# Side-chain swaps in an antibody Fv against ChaB

Target, cation transport regulator ChaB: MEATWMPHSEHGEIHDRAELPESVYAFPRQRKEPLTDATHVKNALARFDQVEGVSDADRDLAFANIKKAAAHYGVELHENNWRELGR

Starting Fv: VH: QVQLVQSGAEVKKPGASVKVSCKASGYTYEYDTFHWVRQAPGQGLEWMGRILLNQGSTKYAPRLQDRVTMTRDTSTSTVYMELSSLRSEDTAVYYCAREEELTFEYWGQGTTVTVSS VL: DVVMTQSPLSLPVTLGQPASISCKSSQSLEARYGINYLNWFQQRPGQSPRRLIYEASNRASGVPDRFSGSGSGTDFTLKISRVEAEDVGVYYCMQSFQFPRTFGQGTRLEIK

Backbone model:
């Protein structure tokens, strides 16, 4: 799955998720799991299995986005696919 | 800016039902998750359940699951909580909240439901 | 269900002095990558709850830096470094690790 994630010029706390481009989210269409710094990447991984109302195809894309953001922010990622996150 | 506006106060008799609404301002987005939390007078917070706006899927607190029903209208970004077979113990302020990153970032103003005989 | 236990339940504090509130969970709230799904809320008299802290230690937007959260696993603490009059209210911890979401009993903070 080709990632859609792109870093943004702003980082840190998110005030209103409607203001961020879809490209900063792990789930861009759903605007779920912003990937704006290393902490947010870790959060997306930690709560991945709690994200509800998404398909397996959505999870494939989200994991690709998380991998790209993790590489950008220097977060060590041990999983090769999202099913390893305890789904 | 997100606002959650709830319906007005209700006075009910035991055995009746009540339906509280919660409208999210400015949203047609169906991917949001909404929760209901209640607070009896002088008491703490009790989670009642949640509904996915997109799918209408629900999860309820086990203590309430046989009496609570949550529904939604995606066209108006409104969620509803209905509690049946009301008892005096159901007297409380009922809050809706919108989930942000597994926590409750946005809260409605609360709806007082009074159950008295 | 995860049981959340707060202490103290009543906390009278002198203005300008620190306050500390404990929250203990009946099971670990620590997820992968070291994230703890413990949240703190403030409820001022007559108002809706307001999020203060998420993920044990992250302040929500608009929350003054005199509020801090710490802890991991089963033991968590909310601290207010210098209590102000506007801090009067009830403070709740809540776990978002699993369903059902569960709250502590609340801690009533009052000015002596």
């Amino acid at each position: 799955m080709e990632a859609t994630w792109m870093p943004h010029s702003e980082h840190g706390e998110i005030h209103d998720r409607a203001e961020l481009p879809e490209s900063v989210y792990a789930f861009p269409r759903q605007r779920k799991e912003p990937l704006t710094d290393a902490t947010h990447v870790k959060n997306a991984l930690a709560r991945f299995d709690q994200v509800e109302g998404v398909s397996d195809a959505d999870r494939d894309l989200a994991f690709a986005n998380i991998k790209k953001a993790a590489a950008h922010y220097g977060v060590e990622l041990h999983e090769n696919n999202w099913r390893e996150l305890g789904r | 800016q997100v606002q959650l506006v709830q319906s007005g106060a209700e006075v009910k008799k035991p055995g009746a039902s009540v339906k509280v609404s919660c409208k999210a301002s400015g949203y047609t987005y169906e991917y949001d998750t909404f929760h209901w939390v209640r607070q009896a007078p002088g008491q703490g917070l009790e989670w009642m359940g949640r509904i996915l706006l997109n799918q209408g899927s629900t999860k309820y607190a086990p203590r309430l699951q046989d009496r609570v029903t949550m529904t939604r209208d995606t066209s108006t970004s409104t969620v509803y909580m209905e509690l049946s077979s009301l008892r005096s113990e159901d007297t409380a302020v009922y809050y809706c909240a919108r989930e942000e990153e597994l926590t409750f970032e946005y809260w409605g103003q609360g709806t007082t439901v009074t159950v008295s005989s | 269900d995860v049981v959340m236990t707060q202490s103290p339940l009543s906390l009278p504090v002198t203005l300008g002095q620190p306050a500390s509130i404990s929250c203990k969970s009946s099971q670990s709230l620590e997820a992968r990558y070291g994230i703890n799904y413990l949240n703190w809320f403030q409820q001022r008299p007559g108002q809706s709850p307001r999020r203060l802290i998420y993920e044990a230690s992250n302040r929500a937007s608009g929350v003054p830096d005199r509020f801090s959260g710490s802890g991991s696993g089963t033991d968590f603490t909310l601290k207010i470094s210098r209590v102000e009059a506007e801090d009067v209210g009830v403070y709740y911890c809540m776990q978002s690790f699993q369903f059902p979401r569960t709250f502590g009993q609340g801690t009533r903070l009052e000015i002596k």

HC and LC mark the binder's heavy and light chains, each numbered sequentially rather than by an antibody scheme. Every structure and binding outcome here is computed; none is measured.

The site spans helices and loops rich in charge. At the start, HC D32 and HC E100 pair with target R17, HC E101 and LC E55 with target R47, and HC R50 and HC K59 with target E52. LC CDR1 lies along the target helix around A46, and LC CDR3 hydrogen-bonds to target Q50. Each step modifies the reference, the best design so far.

## 1. HC Y29D and HC N54T

Introduced into the starting binder, HC Y29D and HC N54T are a large setback for predicted binding. HC Y29, in CDR1, rests against target R31, while HC N54 has no stable contact. The variant cannot be placed reliably, so losing the ring is only a possible cause.

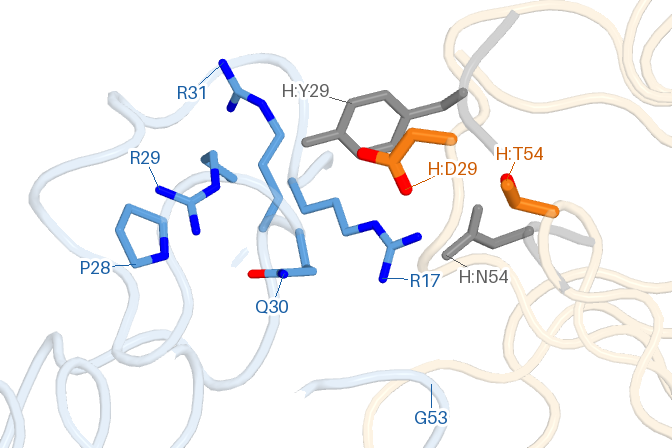
HC Y29D and HC N54T overlaid on the earlier pose near target R31 and G53, with old side chains gray, new ones orange and target residues blue. Each close-up shows one of several predicted models, with close polar atoms joined by dashes; the text follows the consensus of the predictions, so the two can differ.

## 2. HC R50A and LC R32Q

Here the binder carries HC R50A and LC R32Q, and it underperforms the reference in modelled binding. HC R50 forms a salt bridge with target E52. LC R32 forms another with target E79 and hydrogen-bonds to the backbone of target E84 and L85. The new pose is uncertain, but neither neutral replacement can supply a salt bridge.

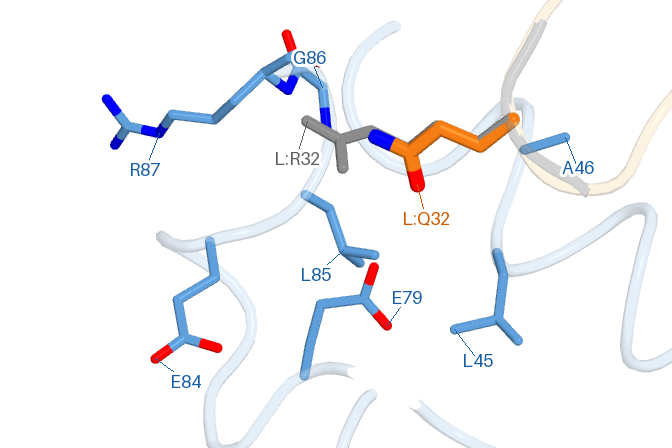
LC R32Q near target E79, E84 and L85.

## 3. HC Q55D and HC E101D

HC Q55D with HC E101D is likely neutral for binding, relative to the reference. HC D55 gives up CDR2's contact with target G53, while HC D101, in CDR3, keeps the salt bridge to target R47 and adds one to target R17. Loss and gain may cancel. The reference stands.

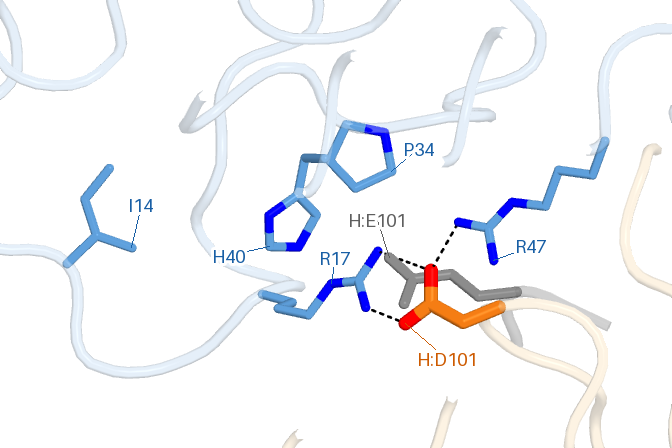
HC E101D near target R17, P34 and R47.

## 4. HC E101Y and LC F99Y

Introduced together, HC E101Y and LC F99Y improve predicted binding. HC Y101 forfeits the salt bridge but still lies against target P34 and R47, and an aromatic face suits both proline and arginine. LC Y99, in CDR3, stays against target E52 and adds a hydrogen bond, which its new hydroxyl allows. Either swap may be responsible, and both enter the reference.

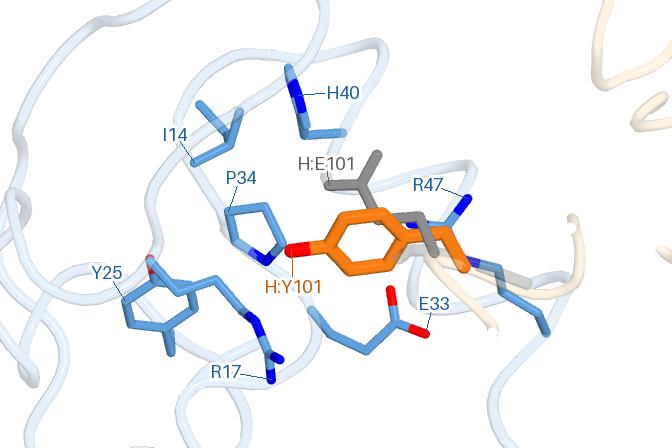
HC E101Y near target P34 and R47.

## 5. HC R98W and LC R101Y

Carrying HC R98W and LC R101Y, the binder falls far below the reference in computed binding. HC W98 replaces a like-charge approach to target R17 with packing, but the bridge from HC E100 to that arginine disappears. LC Y101 loses the hydrogen bond to target Q50. These polar losses may outweigh any relief from repulsion.

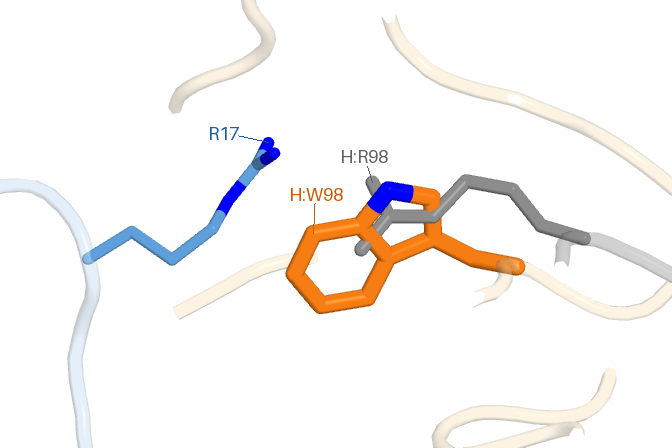
HC R98W beside target R17.

## 6. HC Y29Q and HC Q55G

HC Y29Q with HC Q55G is predicted to be detrimental to binding. In the reference, HC Y29 touches target A18 and R31, whereas glutamine only grazes the latter. HC G55 loses both the packing and the hydrogen bond to the backbone of target G53. Both smaller residues seem to leave target surface uncovered.

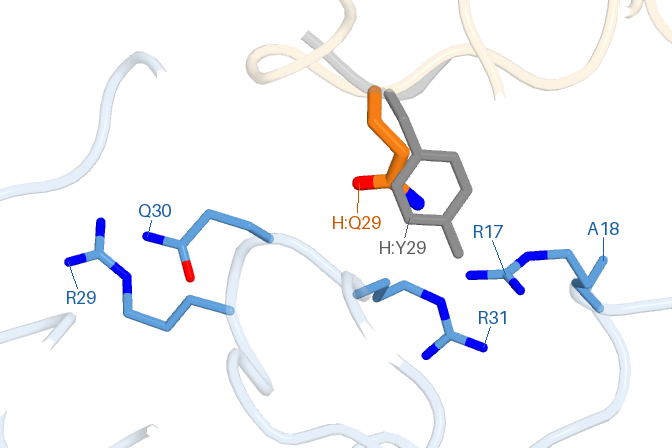
HC Y29Q near target A18 and R31.

## 7. HC L52N and LC Y99K

Placed in the reference, HC L52N and LC Y99K are a large setback for modelled binding. Both original residues press against target E52. HC N52 hardly reaches it, and LC K99 trades packing and a hydrogen bond for a salt bridge. This glutamate, already paired with HC R50, apparently benefits more from close packing than from another positive charge.

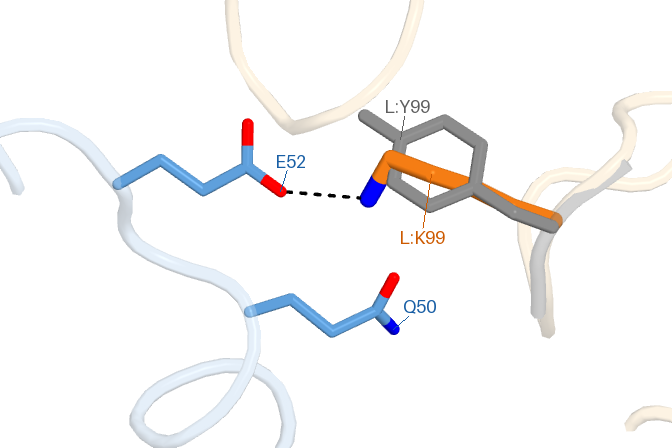
LC Y99K near target Q50 and E52.

## 8. LC Y54K and LC E55N

With LC Y54K and LC E55N, the binder trails the reference in predicted binding. Framework residue LC Y54 rests on target E13, which lysine only brushes despite its opposite charge. In CDR2, LC N55 loses the glutamate's salt bridge to target R47 and hydrogen bond to target N43. Either swap could explain the drop.

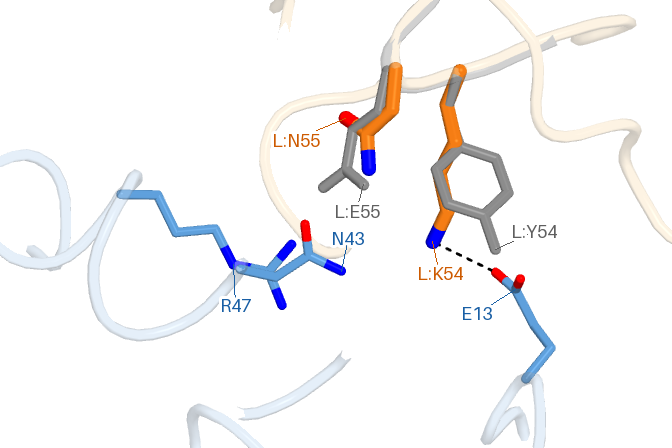
LC Y54K and LC E55N near target E13, N43 and R47.

## 9. HC Y29F and HC Y101D

Relative to the reference, HC Y29F with HC Y101D is expected to weaken binding. HC F29 stays on target R31 and touches target R17 in place of A18. HC D101 forms a salt bridge with target R47 but leaves target P34. A ring may serve better than a charge here, though the paired swap clouds that reading.

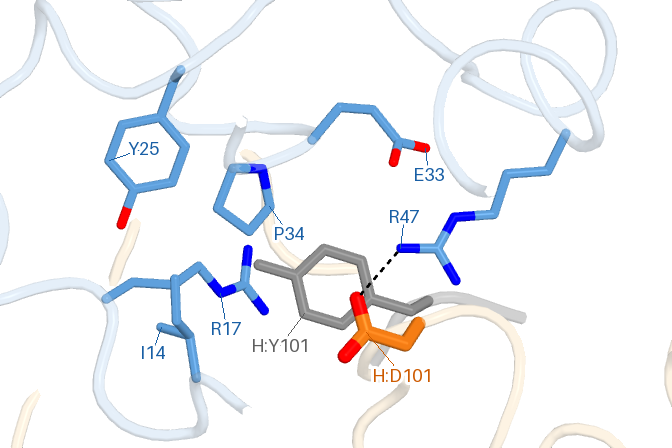
HC Y101D near target P34 and R47.

## 10. HC T33H and LC Y37E

Introduced into this binder, HC T33H and LC Y37E set predicted binding back. HC H33 reaches target E52 more fully than threonine does. LC Y37, in CDR1, lies against target R47 and hydrogen-bonds to its backbone, while glutamate scarcely touches it. The bridge from HC E100 to target R17 also goes, which may add to the cost.

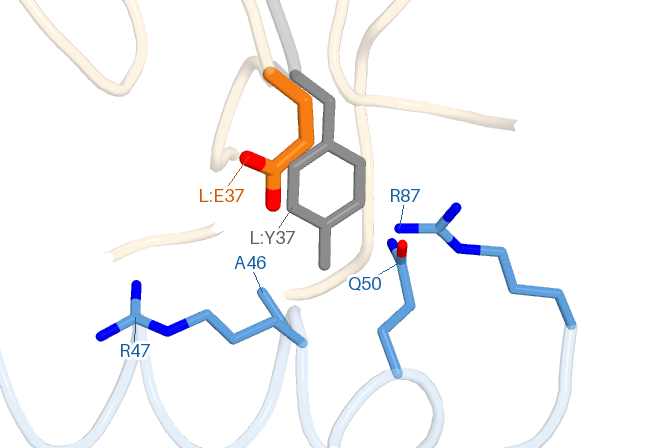
LC Y37E near target A46, R47 and Q50.

## 11. HC Y29F and HC E105N

This variant carries HC Y29F and HC E105N, and it underperforms the reference in computed binding. HC F29 keeps target R31 but loses target A18. HC N105 removes a negative charge near target E13, yet LC R51 and LC Y54 lose their contacts with that glutamate, and HC E100 loses its bridge to target R17. These indirect losses may be the cause.

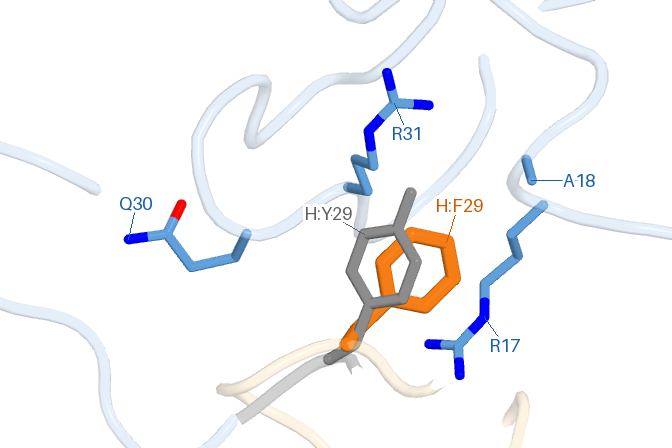
HC Y29F near target A18 and R31.

## 12. HC T28F and LC Y37L

HC T28F with LC Y37L is predicted to be greatly beneficial for binding. HC T28 has no lasting contact, whereas phenylalanine settles against target R17, A18 and R31. LC L37 gives up the tyrosine's hold on target R47 and just brushes target Q50. The contacts suggest a gain from new aromatic packing, but neither swap is tested alone. Both enter the reference.

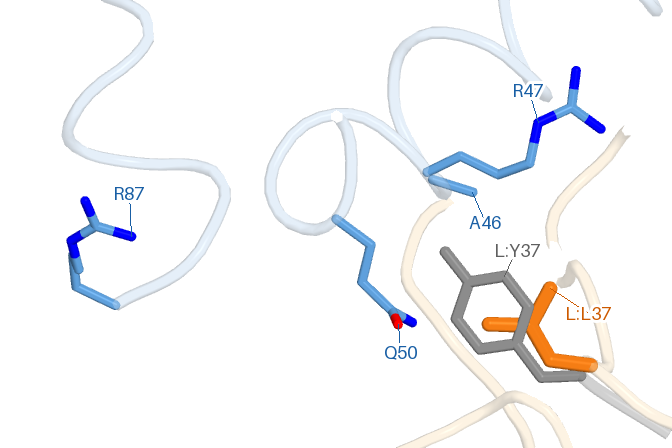
LC Y37L near target R47 and Q50.

## 13. HC L102N and LC Y99T

Added to the new reference, HC L102N and LC Y99T are a large setback for predicted binding. HC L102 nestles against target R47 and Q50; asparagine keeps the first contact and hydrogen-bonds to the second residue. LC T99 loses target E52 altogether. The new polar bond seems a poor exchange for the bulk of leucine and the reach of tyrosine.

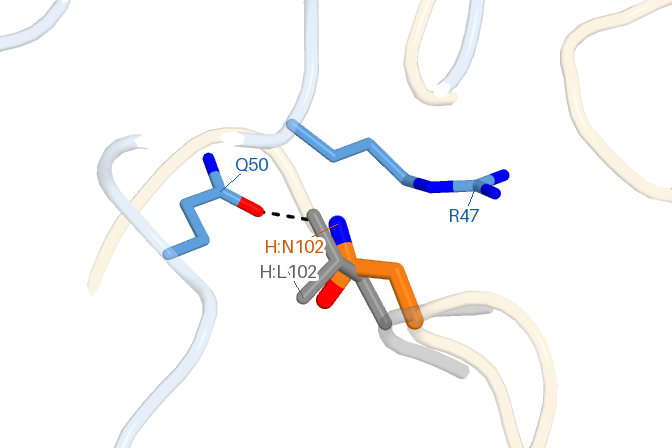
HC L102N near target R47 and Q50.

## 14. HC Q55M and HC Y101Q

Bearing HC Q55M and HC Y101Q, the binder falls short of the reference in modelled binding. HC M55 still touches target G53 but no longer hydrogen-bonds to its backbone. HC Q101 still touches target R47 but lacks the bond that tyrosine now makes to the backbone of target I14. Packing alone may not be enough.

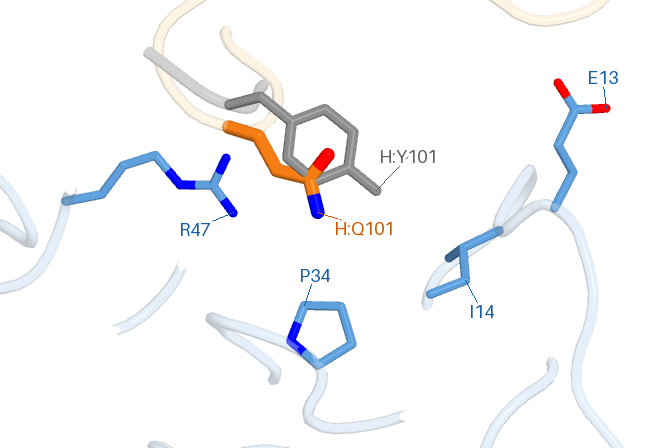
HC Y101Q near target I14 and R47.

## 15. HC Y101D and LC Y99P

HC Y101D with LC Y99P is expected to be severely detrimental to binding. HC D101 bridges to target R17 and R47, but loses the bond to target I14 and approaches the like charge of target E33. HC D32 loses its own bridge to target R17, and LC P99 has no stable contact with target E52. The added ion pairs appear unable to compensate.

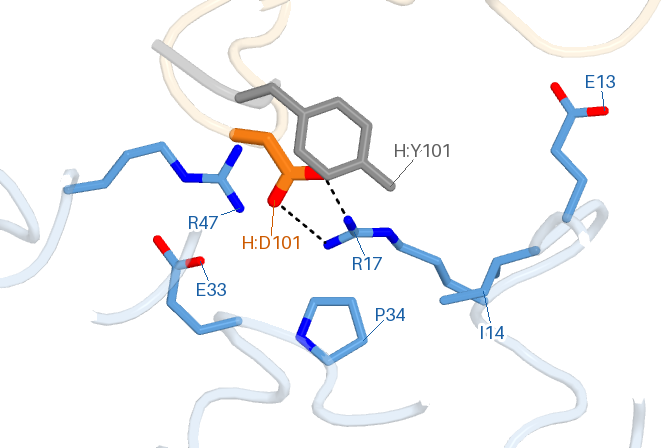
HC Y101D near target R17, E33 and R47.

## The resulting design

The best design comes from step 12 and carries HC T28F, HC E101Y, LC Y37L and LC F99Y. It is predicted to bind far better than the start, and its interface is modelled with confidence.

Final Fv: VH: QVQLVQSGAEVKKPGASVKVSCKASGYFYEYDTFHWVRQAPGQGLEWMGRILLNQGSTKYAPRLQDRVTMTRDTSTSTVYMELSSLRSEDTAVYYCAREEYLTFEYWGQGTTVTVSS VL: DVVMTQSPLSLPVTLGQPASISCKSSQSLEARYGINLLNWFQQRPGQSPRRLIYEASNRASGVPDRFSGSGSGTDFTLKISRVEAEDVGVYYCMQSFQYPRTFGQGTRLEIK

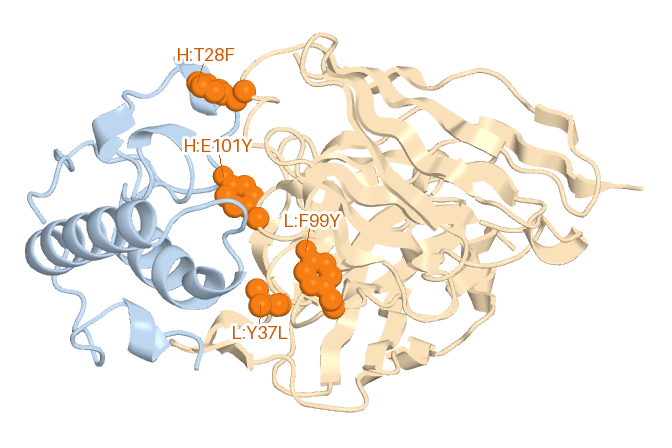
The final complex, with the target pale blue, the binder pale orange and the side chains changed from the start as orange spheres.

## What ChaB wants from a binder

The predictions favor aromatic side chains against this charged surface: phenylalanine at HC 28 on target R17, A18 and R31, tyrosine at HC 101 on target R47 and I14, and tyrosine at LC 99 on target E52. They also favor leucines at HC 52 and HC 102 for packing and glutamine at HC 55 for bonding to the target backbone, and they accept leucine at LC 37. Because swaps come in pairs, each preference is an inference.

The favored design keeps its polar anchors: HC D32 and HC E100 on target R17, HC R50 on target E52, LC E55 on target R47, LC R32 on target E79, and LC R101 on target Q50.

The predictions argue against trading a contacting ring for a charge, even a complementary one, and against relieving a like-charge approach at the cost of nearby salt bridges. Every variant that replaces LC Y99 fares far worse. Those replacing HC Y29 also lose ground, although that residue has no clear contact in the final model.